# Shaping a minibinder against an Acetobacter VRR-NUC protein

A phenylalanine on one helix of the target sits where a strand, a loop and a helix of the binder converge. The target is a VRR-NUC domain-containing protein from Acetobacter, and its partner is a minibinder of 92 residues.

Target sequence: MSQHEEDRLHTFIWKAMQFMLPDDAVAWSNENRQCGPREGFRRKQRGCVPGVPDMVVNWKGRPLYIEIKTPKGTVSKVQRDMHKRLKAAGAAVAICRSLEDVVYFLETHDVPLKGAVMA

Starting binder: FALRVNEEMMKTKESKLRDLDKIYNVMDATLDMYDDGVITKEEARKTIQSLQDAVMKWKGEKPKPVDLNKSAKEIRKEFREDVEEAKEVLLQ

Backbone model:
């Protein structure tokens, strides 16, 4: 439930994606670590936008955004607003609470994965 | 849940060598989640077992059971040894 648990889930999913993603996919994580008001102001000045999803997968010209949450984690209004804007701009966006959710999301968007999740 | 390695998608020696390092990284992250209570012992065992099975298959050896009663340090050390041995088999 803590930020620590969410960070662990994010790390696990990222490492699993490094194994599963096809060679012609490009992915990265966005740093969303909390900071004080002075650093928050500096990030905004450099163009960091609140609510950007935790990860993006770029495959065949379409960005696929992934918001990582623990099972009990809530999606903020800022995040929901950003997700709506990203979808309107043509991206796919999913909230994922497990590796299974990520696999489902990527497969429904036709990303060929090297691994499969088995329940 | 468990991660299954799809061998049909691993096509070259270089790809298999990179995949062995990635398999270790998934195991390492799985133990971190287990140690922090994010997943259950059975979830961790199943995931690590499937990764171990893939490594042992590439070594040409039969599966061996994962024992989560060992320390995390020992589990990581033994898994890394199996990964490095699998790499040696692929290079020879």
């Amino acid at each position: 439930m803590s930020q620590h648990e969410e960070d662990r889930l994010h790390t696990f999913i990222w490492k699993a994606m490094q194994f599963m993603l096809p060679d012609d996919a490009v992915a990265w994580s966005n740093e969303n670590r909390q900071c004080g008001p002075r650093e928050g102001f500096r990030r905004k000045q450099r163009g960091c936008v609140p609510g950007v999803p935790d990860m993006v997968v770029n495959w065949k010209g379409r960005p696929l955004y992934i918001e990582i949450k623990t099972p009990k984690g809530t999606v903020s209004k800022v995040q929901r607003d950003m997700h709506k804007r990203l979808k309107a701009a043509g991206a796919a966006v999913a909230i994922c609470r497990s590796l299974e959710d990520v696999v489902y999301f990527l497969e429904t968007h036709d990303v060929p994965l090297k691994g499969a999740v088995m329940a | 849940f468990a991660l299954r390695v799809n061998e049909e998608m691993m096509k070259t020696k270089e790809s298999k060598l990179r995949d062995l390092d990635k398999i270790y990284n998934v195991m390492d992250a799985t133990l971190d989640m287990y140690d922090d209570g994010v997943i259950t012992k059975e979830e961790a065992r199943k995931t690590i077992q499937s990764l171990q099975d893939a490594v042992m298959k590439w070594k040409g050896e039969k599966p061996k059971p994962v024992d989560l009663n060992k320390s995390a340090k020992e589990i990581r050390k033994e898994f890394r040894e199996d990964v490095e041995e699998a790499k040696e088999v692929l290079l020879q």

That phenylalanine is the target's Phe19. The binder's first helix runs past it and along target residues Lys15, Phe12, Arg8 and His4, while the binder's N-terminal strand pairs with the target strand spanning Gly115 to Met118.

All structures and shifts in binding here come from computation, with none measured at the bench. Each round modifies the reference, meaning the best design so far, and its substitutions carry forward only if the variant becomes the new reference. Substitutions are always in the binder.

## The Phe19 patch and the adjoining loop

Round 1 makes Asp19→Ser in the first helix, and predicted binding is far stronger. Both side chains rest against the target's Phe19, so a plausible reason is that a small, neutral serine is easier to shield from water beside a ring than a carboxylate is. Nearby, binder Lys22 gives up a hydrogen bond to the target's Gln18 backbone but escapes the like charge of target Lys114. Binder Asn6 also gains a hydrogen bond to the backbone of target Leu113. This variant becomes the reference.

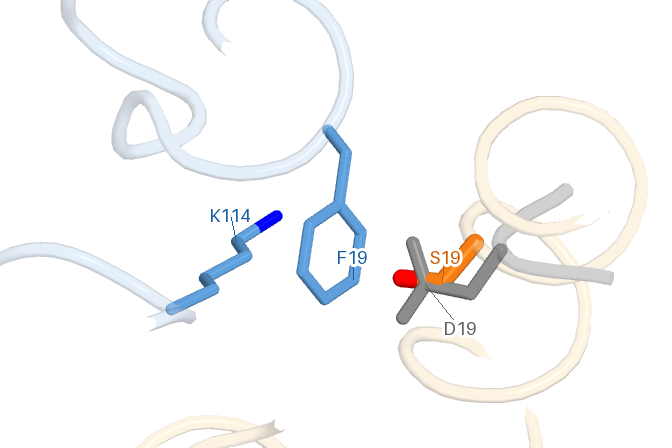
Asp19→Ser, with the old side chain in gray, the new one in orange, and target residues Phe19 and Lys114 in blue. These views use one predicted model apiece and draw its polar contacts as dashes; the text counts only contacts that most of the models share.

In round 2, Asn6→Ser, in the loop after the strand, underperforms in silico. Serine keeps the backbone hydrogen bond with target Lys114 but loses the bond to Leu113 and the contact with Gly115. It is probably too short to secure this end of the strand pair, and Asn6 stays.

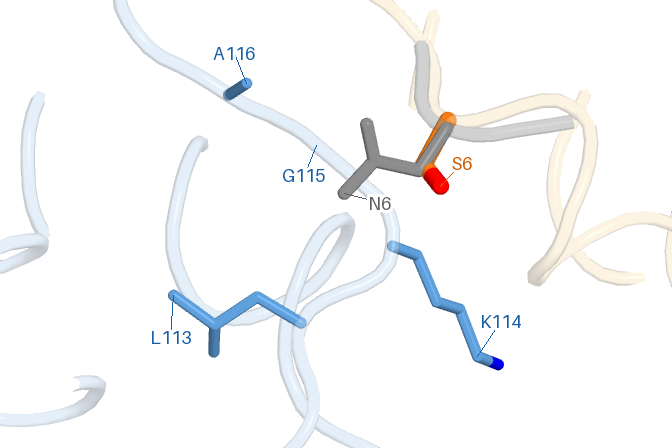
Asn6→Ser beside target residues Leu113 to Ala116.

## Along the target's N-terminal helix

Round 3 combines Asn25→Glu and Thr30→Ile in the first helix, giving weaker predicted binding. Glu25 adds a salt bridge to target Lys15, and Ile30 presses against target Phe12, which threonine only grazes. Binder Met33, meanwhile, loses touch with target Leu9. New contacts evidently need not add up to a better interface, although neither substitution can be blamed alone. Both are dropped.

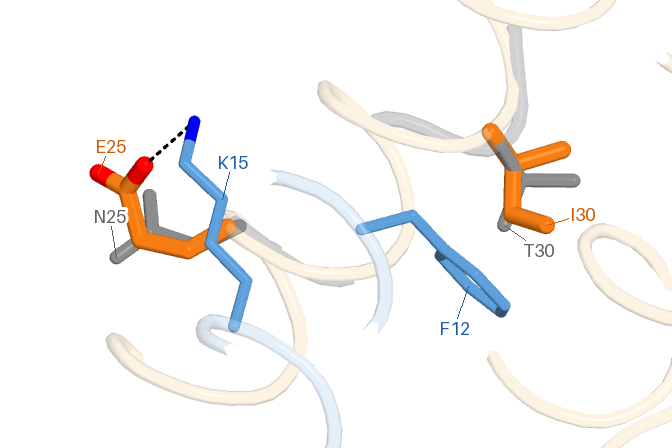
Asn25→Glu and Thr30→Ile with target residues Lys15 and Phe12.

With Asp36→Lys, at the far end of the same binder helix, round 4 underperforms by a wide margin in silico. Aspartate forms a hydrogen bond with target His4 and a salt bridge with Arg8. The lysine variant cannot be placed reliably on the target, so its contacts are unknown. A positive charge facing Arg8 would be expected to turn attraction into repulsion. The reference keeps Asp36.

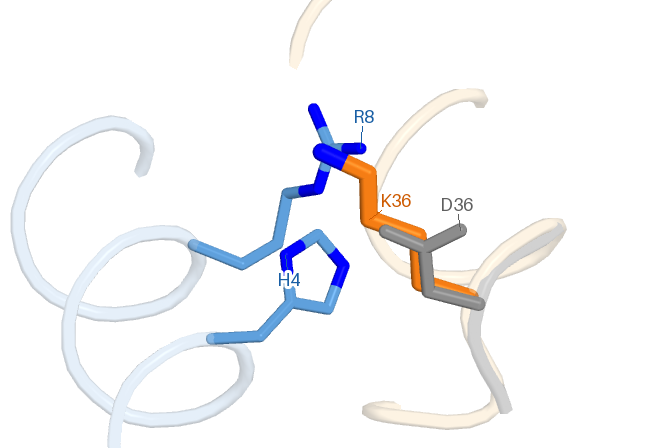
Asp36→Lys laid onto the reference's pose, next to target residues His4 and Arg8.

## The binder's N-terminal segment and nearby helix

Round 5 tries Met10→Ile in the loop before the first helix, and it outperforms the reference in silico. Both residues touch target Phe19 and Lys114, so the contacts do not explain the gain. The branched, less flexible isoleucine may give up less freedom on settling against the ring. Ile10 is carried forward.

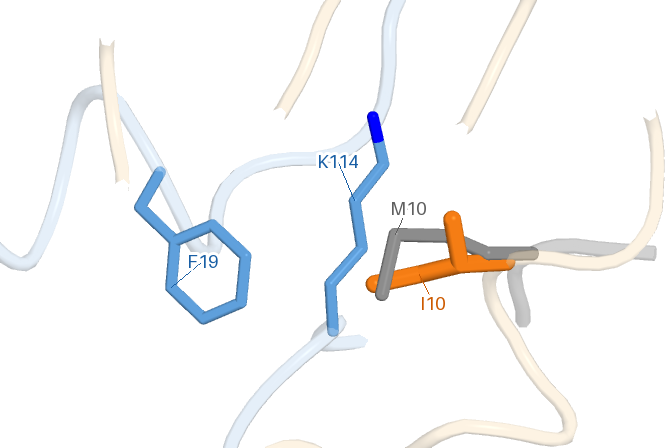
Met10→Ile with target residues Phe19 and Lys114.

Round 6 pairs Phe1→Met at the chain's tip with Arg4→Ile in the strand, and predicted binding strengthens. Position 1 keeps its contact with target Val117 while trading Phe12 and Leu99 for Glu100 and Ala119. Position 4 retains its backbone bond to target Ala116 and its packing against Met118. A flexible methionine may suit the end of the target strand, and isoleucine generally favors strands, but the credit cannot be divided. Both enter the reference.

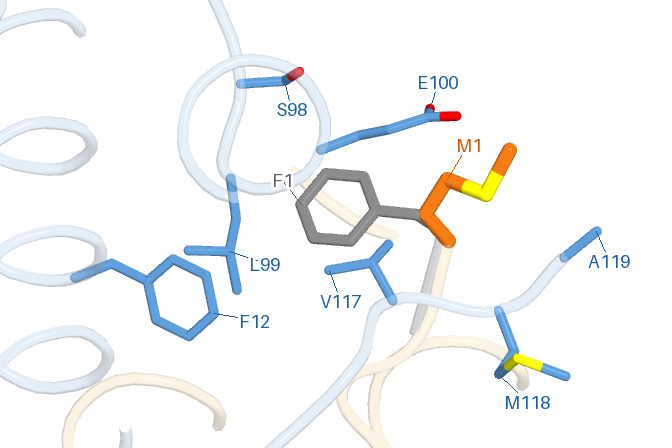
Phe1→Met among target residues including Phe12, Leu99, Glu100, Val117 and Ala119.

Asn25→Asp, in the first helix, leaves predicted binding about the same in round 7. Either side chain lies against target Lys15, and the added negative charge produces no salt bridge in the model. Asn25 is retained.

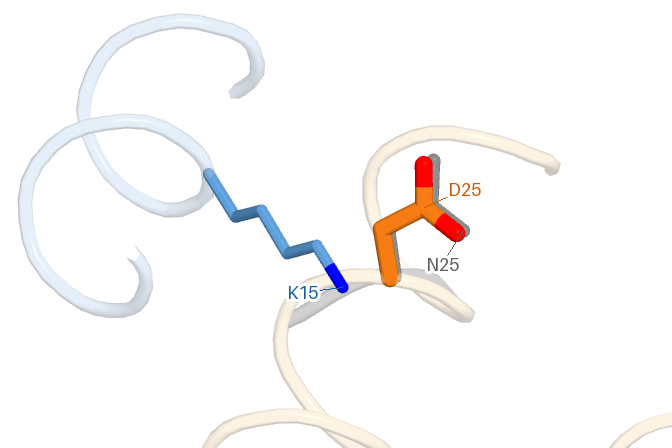
Asn25→Asp beside target residue Lys15.

In round 8, the strand substitution Ala2→Gly weakens predicted binding. The backbone hydrogen bond to target Met118 survives, while farther away binder Met33 loses target Leu9 and binder Val38 gains target Glu5. The local contacts offer no explanation, but glycine's flexibility may make the strand costlier to order. Ala2 stays.

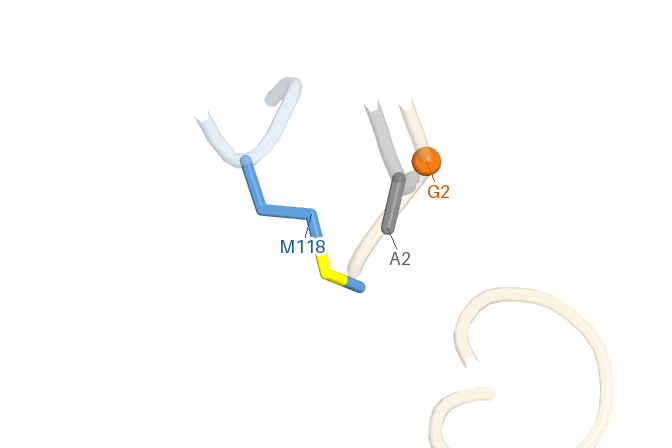
Ala2→Gly opposite target residue Met118.

Round 9 puts Ile10→Phe into the loop, and predicted binding is much weaker. The new ring still meets target Phe19 but touches Gly115 in place of Lys114. The strand pairing also slips by one residue: binder Ala2 switches from target Met118 to Ala119, and binder Ile4 from target Ala116 to Val117. Since methionine and isoleucine both fit without this slip, the rigid bulk of the ring is the likely cause. The reference keeps Ile10.

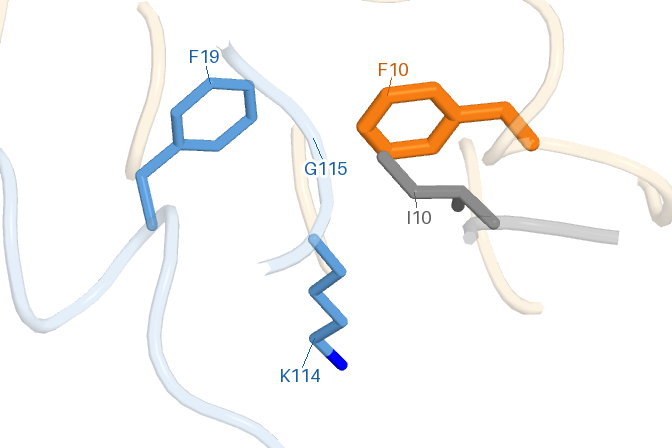
Ile10→Phe with target residues Phe19, Lys114 and Gly115.

Round 10 joins Ala2→Val in the strand with Glu81→Lys in the third helix, and the variant performs on a par with the reference in silico. Valine makes the same backbone bond to target Met118, and position 81 has no lasting target contact in either form. Position 2 thus appears to work mainly through its backbone. Neither substitution is kept.

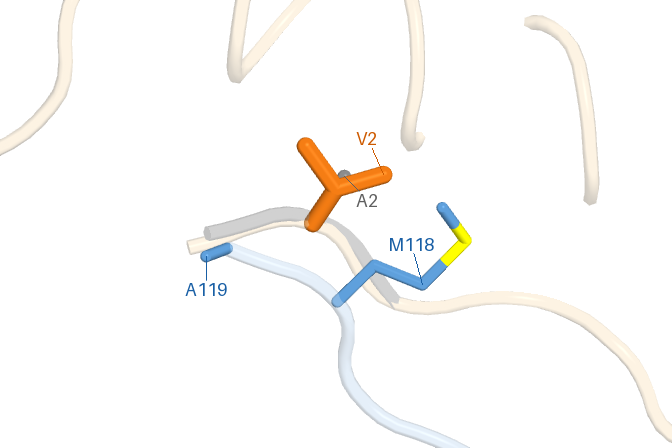
Ala2→Val beside target residues Met118 and Ala119.

Ser15→Trp, early in the first helix, underperforms heavily in silico in round 11. Serine only brushes target Lys114, whereas tryptophan lies against it. The strand slips just as in round 9, and binder Met1 loses target Val117. Two different positions giving the same shift suggests that large rings near Lys114 push the strand out of its preferred register. Ser15 remains.

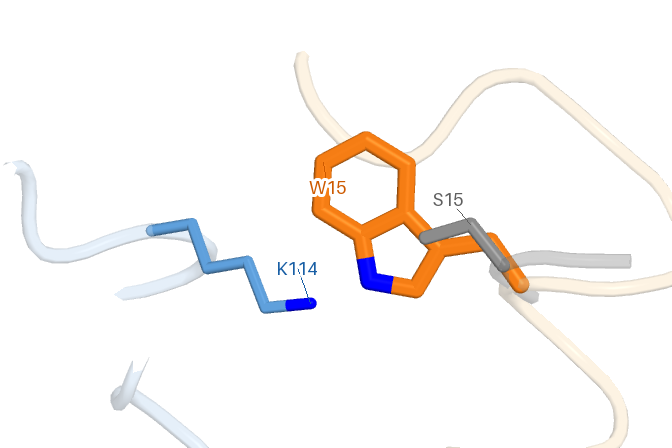
Ser15→Trp next to target residue Lys114.

## The helix face over Phe12

Round 12 makes Arg18→Lys and Ala29→Ile, both in the first helix, and predicted binding weakens. Arginine forms a salt bridge with target Asp23, which lysine scarcely reaches. Isoleucine contacts target Phe12 and Lys15 as alanine does, yet two more salt bridges disappear, from binder Asp28 to target Lys15 and from binder Asp32 to target Arg8. The shorter reach at 18, crowding at 29, or both could be responsible. The pair is discarded.

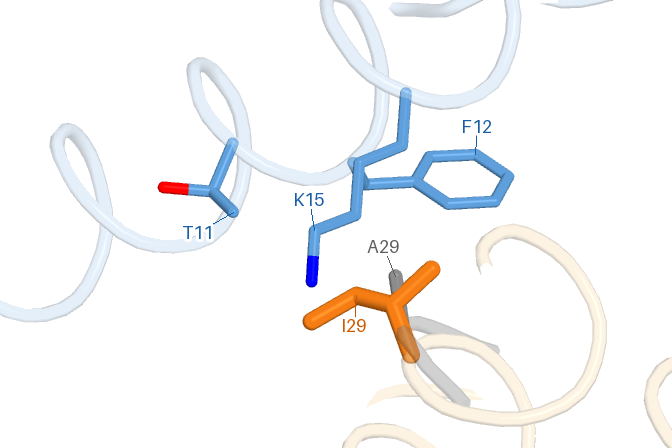
Ala29→Ile with target residues Thr11, Phe12 and Lys15.

In round 13, Thr30→Lys in the same helix underperforms in silico. A glancing contact with target Phe12 becomes full packing, and binder Val26 and Val38 gain contacts too, so lost packing is not the explanation. Together with round 3, this hints that position 30 prefers a small side chain, whether the larger alternative is oily or charged. Thr30 stays.

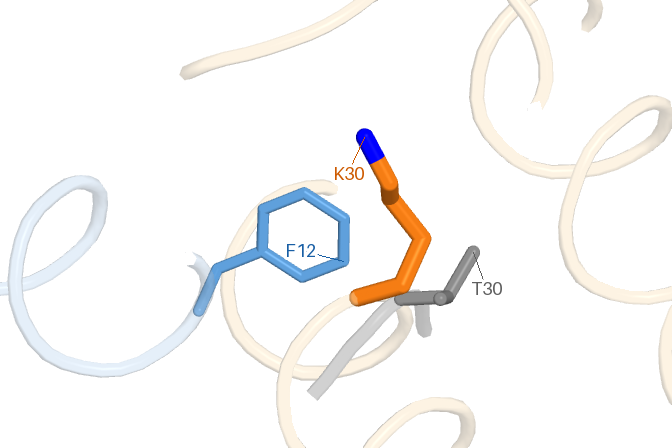
Thr30→Lys beside target residue Phe12.

## The strand edge and the target's basic side chains

Round 14 introduces Asn6→Phe in the loop, and predicted binding falls sharply. The backbone bond to target Lys114 holds, and the ring adds Ala116 to existing contacts with Lys114 and Gly115, while binder Met1 loses target Glu100. These modest differences do not account for so large a drop. With serine also disfavored, the site seems to suit asparagine's particular length and polar amide, and the reference keeps it.

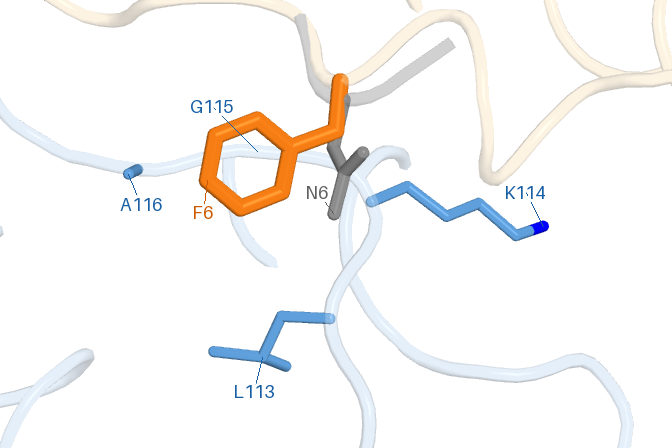
Asn6→Phe alongside target residues Leu113 to Ala116.

Ile4→Tyr in the strand and Asn25→Gln in the first helix make little difference to predicted binding in round 15. Tyrosine preserves the backbone bond to target Ala116 and the contact with Met118, and glutamine adds a hydrogen bond to target Lys15. Both positions look tolerant, though opposing effects could be cancelling. Neither substitution is adopted.

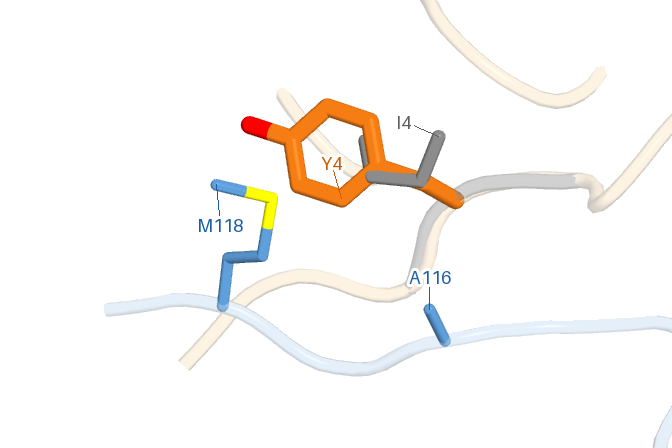
Ile4→Tyr with target residues Ala116 and Met118.

Round 16 tests Ile4→Val alone, and it roughly matches the reference in silico. Valine is also branched and strand-friendly, and it keeps the same interactions with target Ala116 and Met118. Isoleucine's extra carbon seems to add little, but Ile4 stays in place.

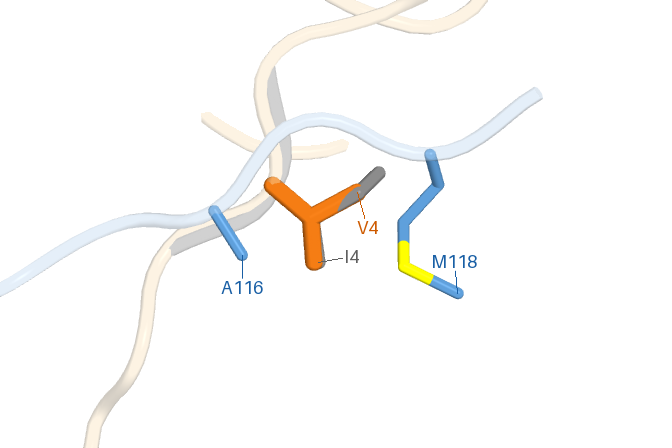
Ile4→Val opposite target residues Ala116 and Met118.

Round 17 combines Asp32→Asn in the first helix with Lys46→Asn in the second, and predicted binding is essentially unchanged. Asn32 still lies against target Arg8, without the salt bridge, and position 46 loses only a faint contact with target Ala119. The bridge may be dispensable because binder Asp36 still pairs with Arg8. The reference stands.

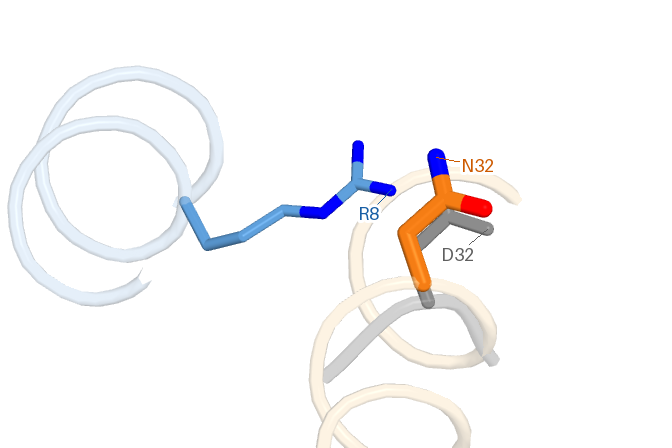
Asp32→Asn beside target residue Arg8.

## The whole interface

The best design overall is the reference set in round 6, carrying Phe1→Met, Arg4→Ile, Met10→Ile and Asp19→Ser. Its interface is modelled with confidence, and its predicted binding is far stronger than that of the starting binder.

Final binder: MALIVNEEMIKTKESKLRSLDKIYNVMDATLDMYDDGVITKEEARKTIQSLQDAVMKWKGEKPKPVDLNKSAKEIRKEFREDVEEAKEVLLQ

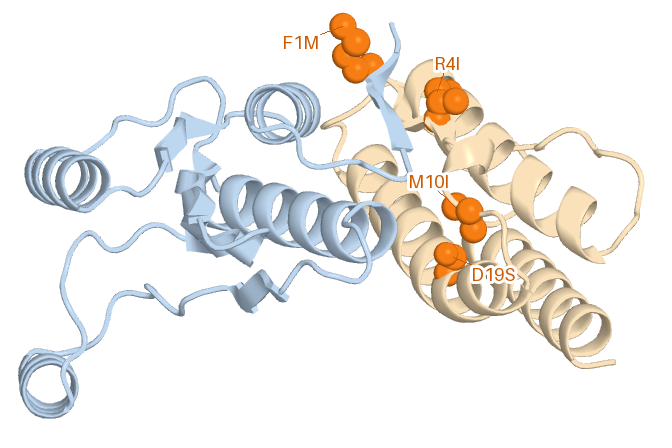
The final complex, with the target in pale blue, the binder in pale orange, and side chains that differ from the start as orange spheres.

Against this target, the predictions favor a binder strand held in register, with positions 2, 4 and 6 bonded through their backbones to target Met118, Ala116 and Lys114. Alanine or valine serves at 2, isoleucine, valine or tyrosine at 4, and asparagine at 6. Met1 is favored in company with Ile4. Around target Phe19, the preferred binder has isoleucine at 10 and a small, neutral serine at 19, alongside Val5, Lys22 and Ile23, which are not varied here.

Along the binder's first helix, the predictions favor aspartate at 36, facing target His4 and Arg8, while positions 25 and 32 appear more forgiving. Threonine is preferred at 30, and less direct evidence supports arginine at 18 and alanine at 29. They disfavor glycine at 2, lysine at 36, extra bulk at 30 and aromatic rings at 6, 10 or 15, close to the target's Lys114.